Biochemist: The target is the ribonuclease P protein component: MLPAANRMRRSDEFARTFRRGTRRGTRRLVVHAATTDAGEPPRVGFVVSKAVGGAVVRNRVKRRLRAVLMHRVTDLLPGTLVVVRALPPSANATSAELERDVDGSLTSLGLRAKVVPAR

The starting nanobody, numbered sequentially along its chain, is: EVQLVESGGGLVQAGGSLRLFCAASGFTVRSYTMAWLRQAPGKRREWVALISRKGKLRYAKSVKDRFTISRDNAKNTVSLQMNSLKPEDTAIYFCAKVEYEPALPLLSWGQGTQVTVSS

Co-folded model of the target and the binder:
Amino acid sequence: MLPAANRMRRSDEFARTFRRGTRRGTRRLVVHAATTDAGEPPRVGFVVSKAVGGAVVRNRVKRRLRAVLMHRVTDLLPGTLVVVRALPPSANATSAELERDVDGSLTSLGLRAKVVPAR
Amino acid sequence: EVQLVESGGGLVQAGGSLRLFCAASGFTVRSYTMAWLRQAPGKRREWVALISRKGKLRYAKSVKDRFTISRDNAKNTVSLQMNSLKPEDTAIYFCAKVEYEPALPLLSWGQGTQVTVSS
């Protein structure tokens, strides 16, 4: 699971990420990013609105997105804030589709370094 | 223009030590957050160590207590002392200047220096 130090819990961090950040997305989700203090660990938050579905569906989507981000948080520089906002099509997405959406969005934001071929 | 030149890489046996150096020109290392990143073949570039403008130190979990970042403002250099080296530390190491824009961190980095740790 996502370590406690990397979990976004404060409403002002969510607000900062949405209001002062930038974003990239797919039809299933939007990844928002912003910066904070370089002395702070990277923090990741999730927003799954009622438009995505009932509580069981929303919890499943959130759980899948948390699992995806757990293996990506070490790629984030200290002082980085990320919020993944699920959209209604995420309700029917596979874990693989959500993973591709997140990876593509992070790469487009410049928050996930490309693999460099061996030479 | 901003330039970062890494040096001090080489071949070392597991358990050994190596000190990397980063010479900066076109800016003052004191005025920016500075970082070391590394990239192993077939892997994504990951941050390793960071020193903030105010001197706050941060380390990736995999290198904590083995690596030490430092800054020499008089020489305009950044160093990475690497102790208790493991084969998993084999990578190209990059020095980076980090600018924390409100939306995204912007990184400028050098060409890198190869570190190879043999078992």

Structural biologist: All structures and binding outcomes here are computed predictions, not measurements.

Biochemist: The first variant changes the binder's serine 52 to tyrosine and proline 102 to glutamine. Ser52, in CDR2, grazes target Ala38, while the backbone of Pro102, in CDR3, hydrogen-bonds to target Thr35. Is it worth synthesizing for tighter binding?

Structural biologist: No, it is predicted to bind far worse. No reliable pose emerges. Tyrosine may crowd the target's loop, or losing proline may loosen CDR3, but the effects cannot be separated.

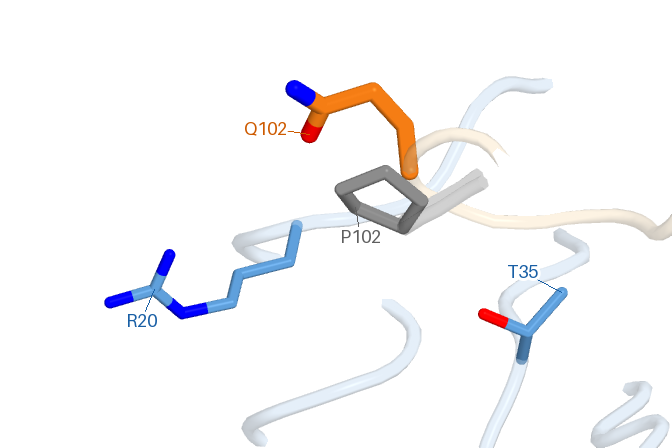
Proline 102 to glutamine, laid onto the earlier pose near target Arg20 and Thr35, with the old side chain gray, the new orange and target residues blue. Here and below, any dashes link polar atoms that lie close in one sampled model; the text counts only contacts that most of the models share.

Biochemist: Lys56, in CDR2, lightly touches target Gly39. After changing lysine 56 to arginine and proline 102 to valine, how well does the nanobody bind?

Structural biologist: Less well, by prediction, and its placement is uncertain. Both variants lose proline, whose ring may shape the backbone for target Thr35, though neither isolates it.

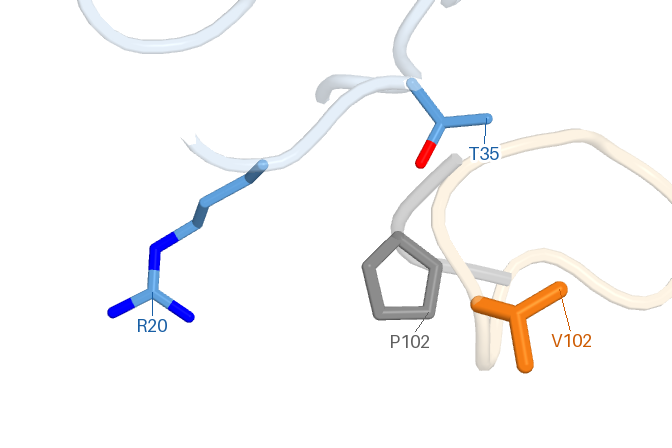
Proline 102 to valine, laid onto the earlier pose near target Arg20 and Thr35.

Biochemist: Tyr100, in CDR3, rests against target Thr35, Ala38, Pro78 and Gly79, and hydrogen-bonds to the Pro78 backbone. Should tyrosine 100 to glutamine enhance or reduce affinity?

Structural biologist: It is expected to reduce it. There is no dependable pose. Glutamine can form hydrogen bonds, but probably cannot replace a broad ring bridging separate stretches of the target.

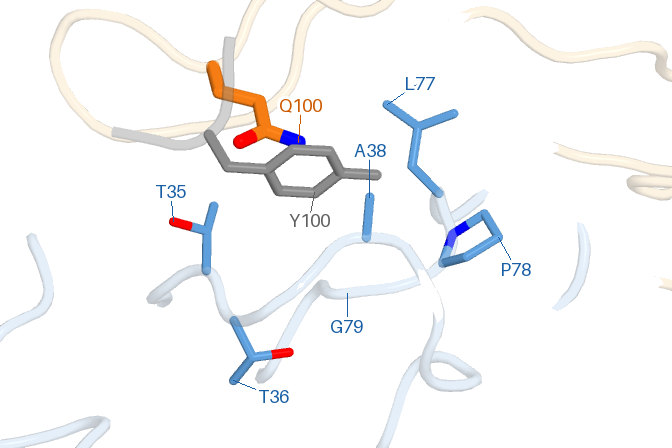
Tyrosine 100 to glutamine, with target Thr35, Ala38, Pro78 and Gly79.

Biochemist: Thr33, in CDR1, just brushes target Ala38. Could you tell me whether threonine 33 to serine makes a weaker binder?

Structural biologist: A stronger one, the prediction says, so this becomes the incumbent, the design we build on. Serine still brushes Ala38. Binder Lys56 now packs against target Gly39, and binder Arg58 against target Pro78. Meanwhile binder Val98 loses target Leu77, and binder Ala103 its backbone bond to target Ala34. Removing a methyl group may let CDR2 settle closer.

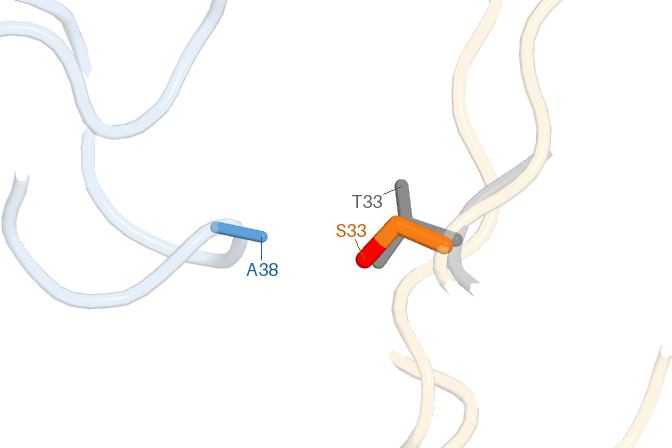
Threonine 33 to serine, beside target Ala38.

Biochemist: Leu50, in CDR2, contacts target Pro78, and Ala103, in CDR3, lies against target Gly21 and Thr22. True or false: leucine 50 to threonine with alanine 103 to serine changes binding very little.

Structural biologist: False; predicted binding deteriorates sharply. No convincing complex forms. Both changes put hydroxyls at packing sites, where shedding water may be costly, and either could be responsible.

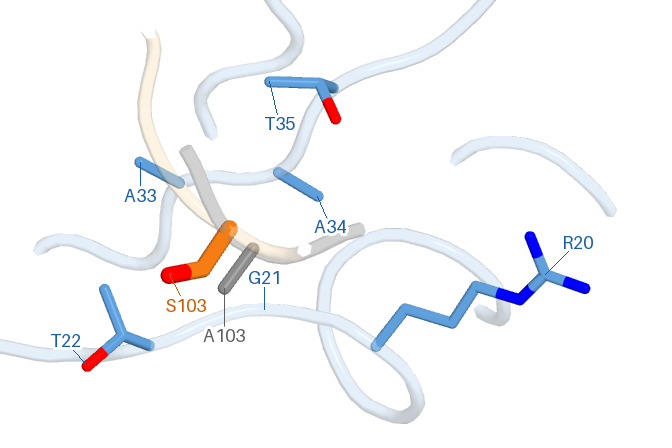
Alanine 103 to serine, with target Gly21, Thr22 and Ala34.

Biochemist: Binder Ser52 now skims target Ala38 and Gly39, and Leu107, in CDR3, leans on target Leu77. Is serine 52 to arginine with leucine 107 to methionine worth making?

Structural biologist: No, expect much weaker binding. With no trustworthy pose, I can only suggest that arginine is too large or methionine fits Leu77 less well.

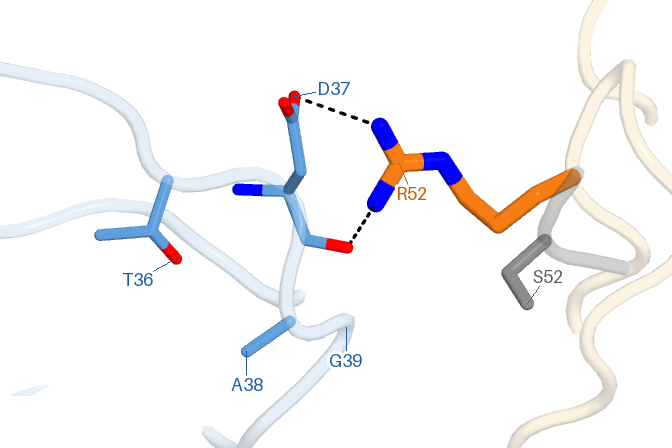
Serine 52 to arginine, with target Thr36, Asp37, Ala38 and Gly39.

Biochemist: And how well does it bind after serine 52 to arginine alone, beside that same target loop?

Structural biologist: Far less well in the prediction, again without a settled pose. Arginine is therefore enough to do the damage. Together with the earlier tyrosine variant, this suggests there is little room here.

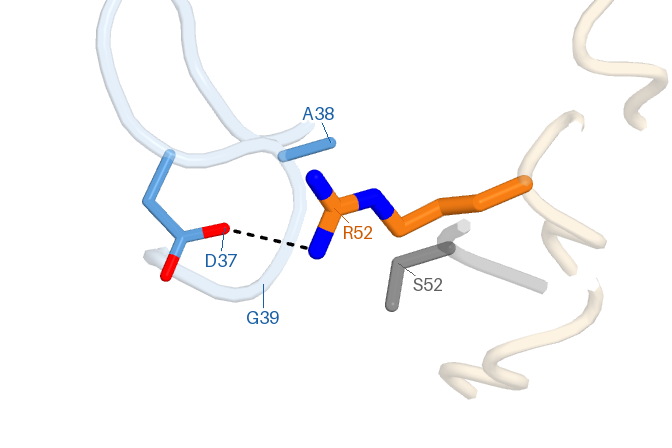
Serine 52 to arginine, with target Asp37, Ala38 and Gly39.

Biochemist: In CDR3, Ala103 meets target Gly21 and Thr22, and Leu104 meets target Thr22, Leu109 and Leu111. Is alanine 103 to tyrosine with leucine 104 to histidine affinity-enhancing or reducing?

Structural biologist: Expected to be reducing. Tyrosine keeps alanine's partners and regains the backbone bond to target Ala34, but histidine holds only Leu111, and binder Pro102 loses a hydrogen bond to target Thr35. Poorer hydrophobic packing may contribute.

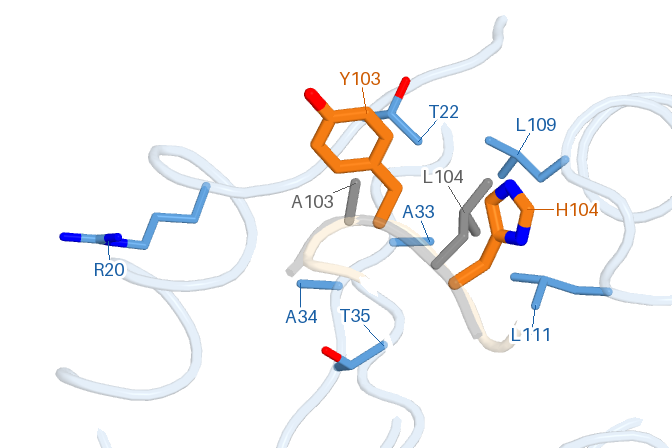
Alanine 103 to tyrosine and leucine 104 to histidine, with target Thr22, Ala34, Leu109 and Leu111.

Biochemist: Pro105, in CDR3, nestles against target Leu77 and Leu111. I wonder whether proline 105 to leucine weakens binding.

Structural biologist: Yes, greatly, as modelled. The binder cannot be placed with confidence. Leucine is hydrophobic too, so proline's compact shape or backbone restraint is probably what matters.

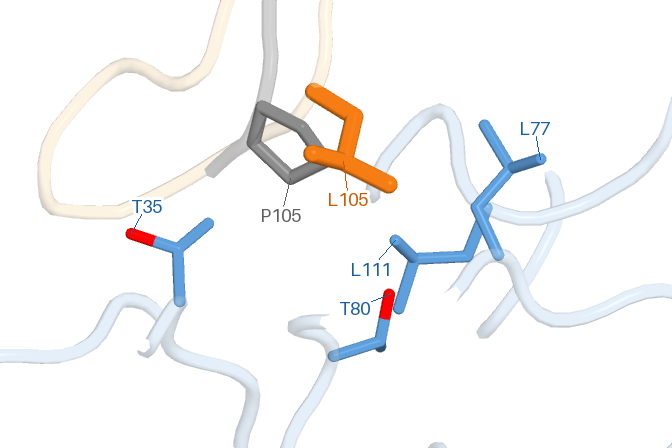
Proline 105 to leucine, with target Thr35, Leu77, Thr80 and Leu111.

Biochemist: Glu101, in CDR3, bonds through its backbone to target Thr35, and binder Leu104 has its contacts with target Thr22, Leu109 and Leu111. True or false: glutamate 101 to asparagine with leucine 104 to glutamine makes little difference.

Structural biologist: False; computed binding worsens. Asparagine preserves the backbone bond, but glutamine only grazes target Thr35 and Leu109, and binder Ala103 loses target Gly21. A polar amide likely suits the target's leucines poorly, although that change is not isolated.

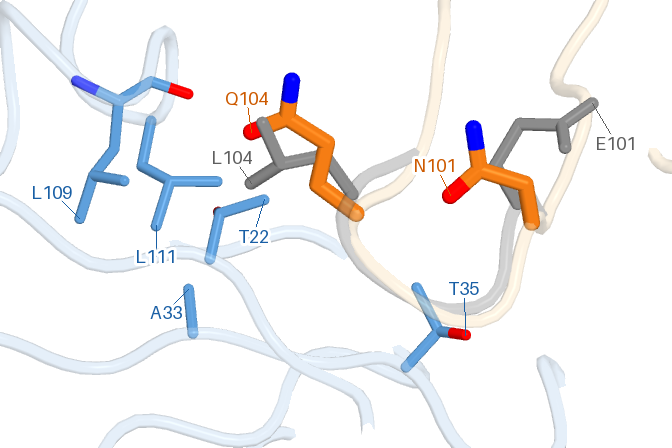
Leucine 104 to glutamine and glutamate 101 to asparagine, with target Thr22, Thr35, Leu109 and Leu111.

Biochemist: Arg30, in CDR1, has no lasting target contact, while binder Glu101 has that backbone bond. Is arginine 30 to serine with glutamate 101 to threonine worth synthesizing?

Structural biologist: Yes, it is predicted to bind better, and both changes join the incumbent. Serine makes no steady contact, threonine keeps the bond to target Thr35, and binder Tyr100 loses its packing against target Pro78. These contacts do not explain the gain.

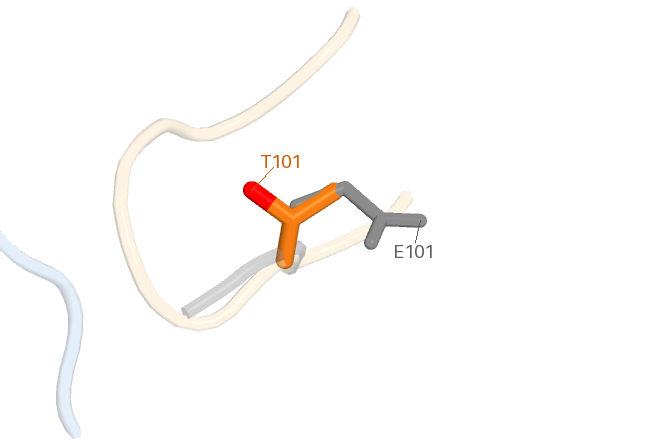
Glutamate 101 to threonine, with no target residue close enough to draw.

Biochemist: In this incumbent, binder Ala103 touches target Gly21 and Thr22 and again shares a backbone bond with target Ala34. How is binding after alanine 103 to tyrosine alone?

Structural biologist: Predicted to be much poorer. Tyrosine adds packing against target Arg20, and binder Tyr100 regains target Pro78, but the Ala34 bond goes and binder Pro105 loses target Leu111. The ring may disturb how CDR3 sits.

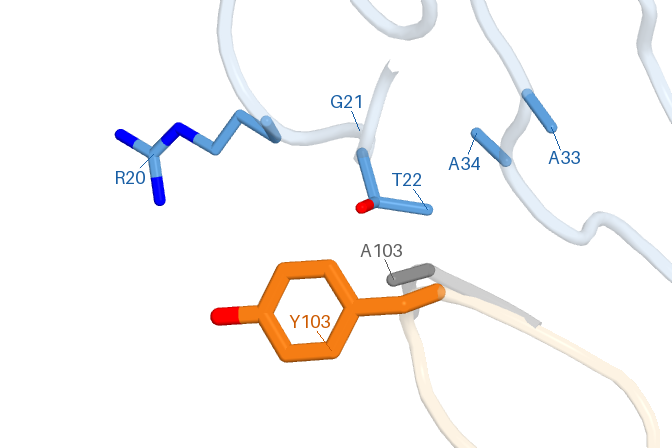
Alanine 103 to tyrosine, with target Arg20, Gly21, Thr22 and Ala34.

Biochemist: Binder Leu104 currently presses against target Thr22 and Leu111. Would leucine 104 to methionine raise or lower affinity?

Structural biologist: It is expected to lower it substantially. Methionine only skims target Thr35, Leu109 and Gly110, though binder Tyr100 recovers its packing against target Pro78. Hydrophobicity alone seems insufficient; leucine's branched shape probably fits better.

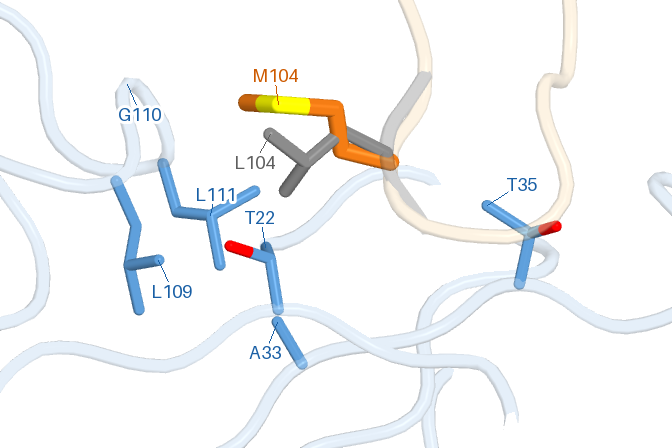
Leucine 104 to methionine, with target Thr22, Thr35, Leu109, Gly110 and Leu111.

Biochemist: Binder Pro105 still contacts target Leu77 and Leu111. Does proline 105 to leucine weaken the present incumbent?

Structural biologist: Yes, predicted binding is far weaker. Leucine keeps those partners and adds target Thr35 and a backbone bond to target Arg112, but the pose shifts. Despite new contacts elsewhere, the binder's framework Arg44 loses target Arg112, Ala113 and Val115. Local gains may come at the expense of the overall fit.

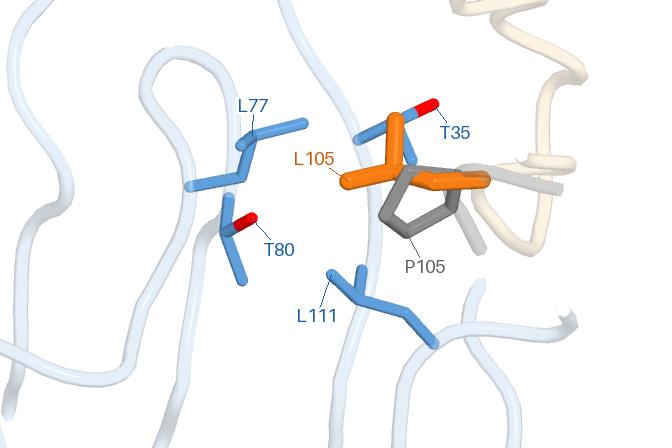
Proline 105 to leucine, among target Thr35, Leu77, Thr80 and Leu111.

Biochemist: Binder Thr101 and Pro102 both hydrogen-bond to target Thr35 through their backbones. True or false: threonine 101 to leucine with proline 102 to histidine hardly alters binding.

Structural biologist: False; modelled binding declines. Leucine has no stable contact, histidine keeps only part of proline's bonding to Thr35, and binder Pro105 loses target Leu111. The new side chains plausibly alter the backbone's alignment with the target strand.

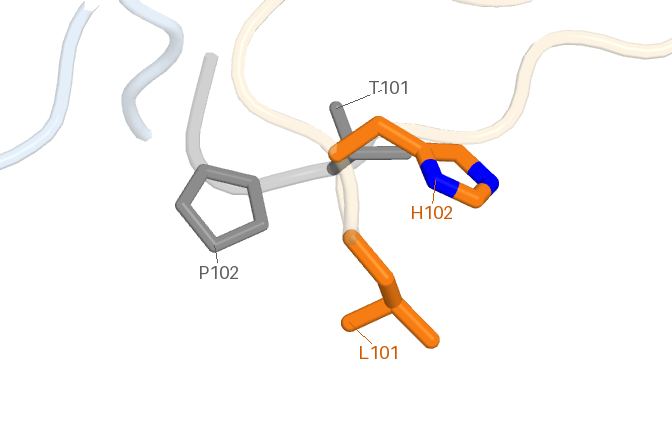
Proline 102 to histidine and threonine 101 to leucine, with the old binder laid onto the new pose and no target residue close enough to draw.

Biochemist: Binder Ser33 brushes target Ala38, and Lys54, in CDR2, has no consistent partner. Is serine 33 to tryptophan with lysine 54 to arginine worth making?

Structural biologist: No, it is predicted to bind far worse. Tryptophan packs against target Ala38 and Gly39, while arginine remains unengaged. Binder Arg45 gains target Ala113, but binder Lys56 loses Gly39, and binder Arg44 loses target Val115 and its hydrogen bond to Ala113. Bulk at position 33 may displace other contacts, consistent with serine outranking threonine.

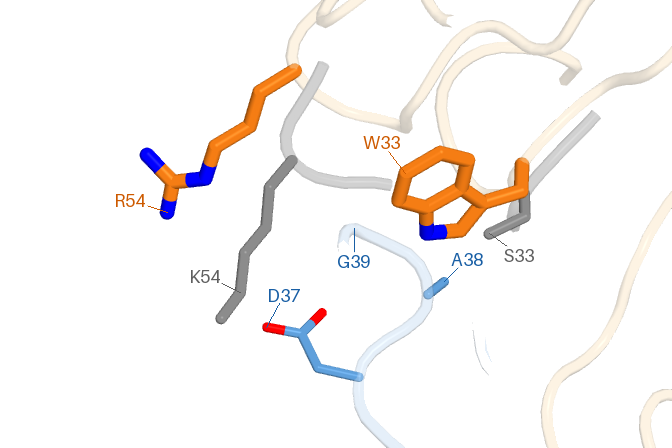
Serine 33 to tryptophan and lysine 54 to arginine, with target Asp37, Ala38 and Gly39.

Biochemist: Arg58, in CDR2, hydrogen-bonds to the backbone of target Gly39 and rests on target Pro78. After arginine 58 to tryptophan, how well does it bind?

Structural biologist: Better, by prediction, making this the incumbent. Tryptophan hydrogen-bonds to the backbone of target Ala38 and covers target Gly39, Glu40, Pro41 and Pro78. Binder Ser52 now packs against Ala38, while binder Leu50 loses Pro78. The flat indole probably suits this glycine and proline surface while still offering a hydrogen-bond donor.

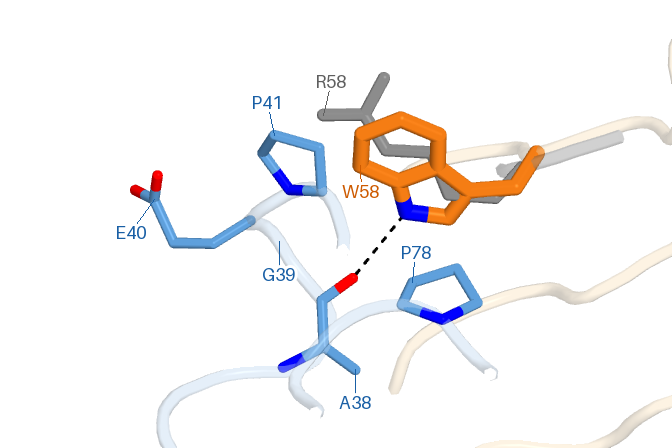
Arginine 58 to tryptophan, with target Ala38, Gly39, Glu40, Pro41 and Pro78.

Biochemist: Binder Ala103 retains target Gly21, Thr22 and the backbone bond to Ala34. Should alanine 103 to tryptophan enhance or reduce affinity?

Structural biologist: The expectation is a reduction. Tryptophan keeps the packing but trades the Ala34 bond for one to the backbone of target Arg20. That may be a poor substitute for pairing with the strand.

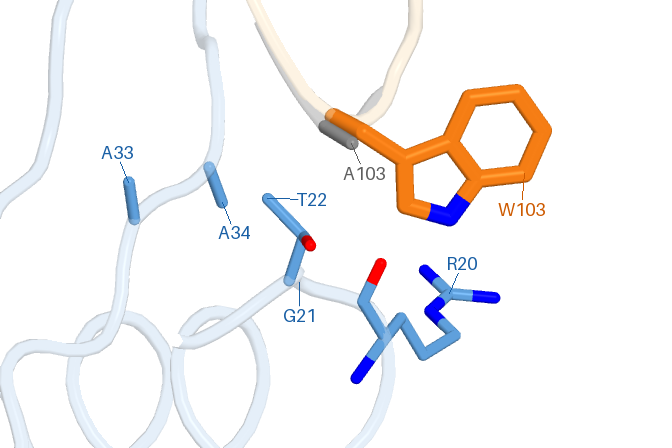
Alanine 103 to tryptophan, with target Arg20, Gly21, Thr22 and Ala34.

Biochemist: Starting from those same contacts, might alanine 103 to valine make a weaker binder?

Structural biologist: Yes, weaker in the prediction. Valine keeps only target Thr22. Even a small branch appears to hinder the backbone's close approach.

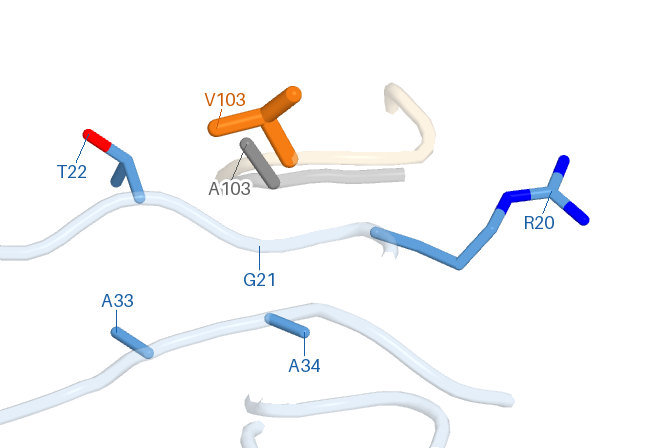
Alanine 103 to valine, with target Gly21, Thr22 and Ala34.

Biochemist: Which design is best overall?

Structural biologist: The one combining arginine 30 to serine, threonine 33 to serine, glutamate 101 to threonine and arginine 58 to tryptophan. It is predicted to bind far better than the start, with a confidently modelled interface. Its sequence is: EVQLVESGGGLVQAGGSLRLFCAASGFTVSSYSMAWLRQAPGKRREWVALISRKGKLWYAKSVKDRFTISRDNAKNTVSLQMNSLKPEDTAIYFCAKVEYTPALPLLSWGQGTQVTVSS

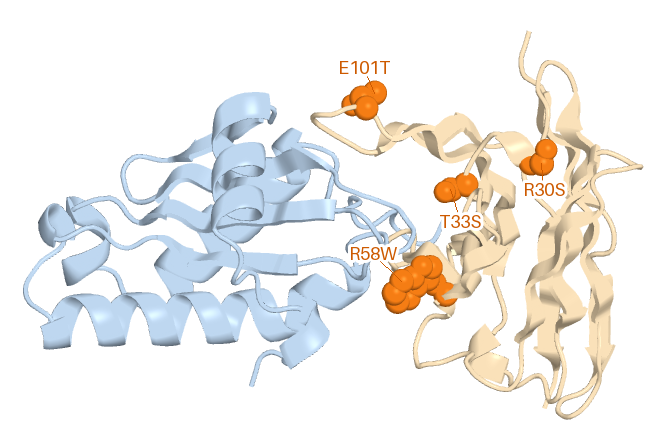
The whole final complex, with the target pale blue, the binder pale orange and side chains that differ from the start as orange spheres.

Biochemist: So what does this target want from a binder?

Structural biologist: The predictions favor a CDR3 whose backbone, from 101 to 103, hydrogen-bonds to the target strand at Ala34 and Thr35, with alanine at 103 and probably proline at 102. Threonine at 101 is supported only alongside serine at 30. Around that stretch, they favor binder Tyr100 bridging target Thr35 and Pro78, branched Leu104 against target Thr22 and Leu111, and rigid Pro105 against target Leu77 and Leu111.

Near target Ala38, they favor small serines at binder positions 33 and 52, with tryptophan at 58 spanning the neighboring loops. The modelled framework contributes too, although no variant tests it: binder Trp47 lies on target Leu77 and Pro78, and binder Gln39, Pro41, Gly42 and Arg44 meet the target's tail.

They disfavor arginine at binder position 52, larger residues at 103, glutamine at 100, polar or unbranched replacements at 104, leucine at 105, and probably bulk at 33. Added contacts seem to help only when the rest of the interface stays seated.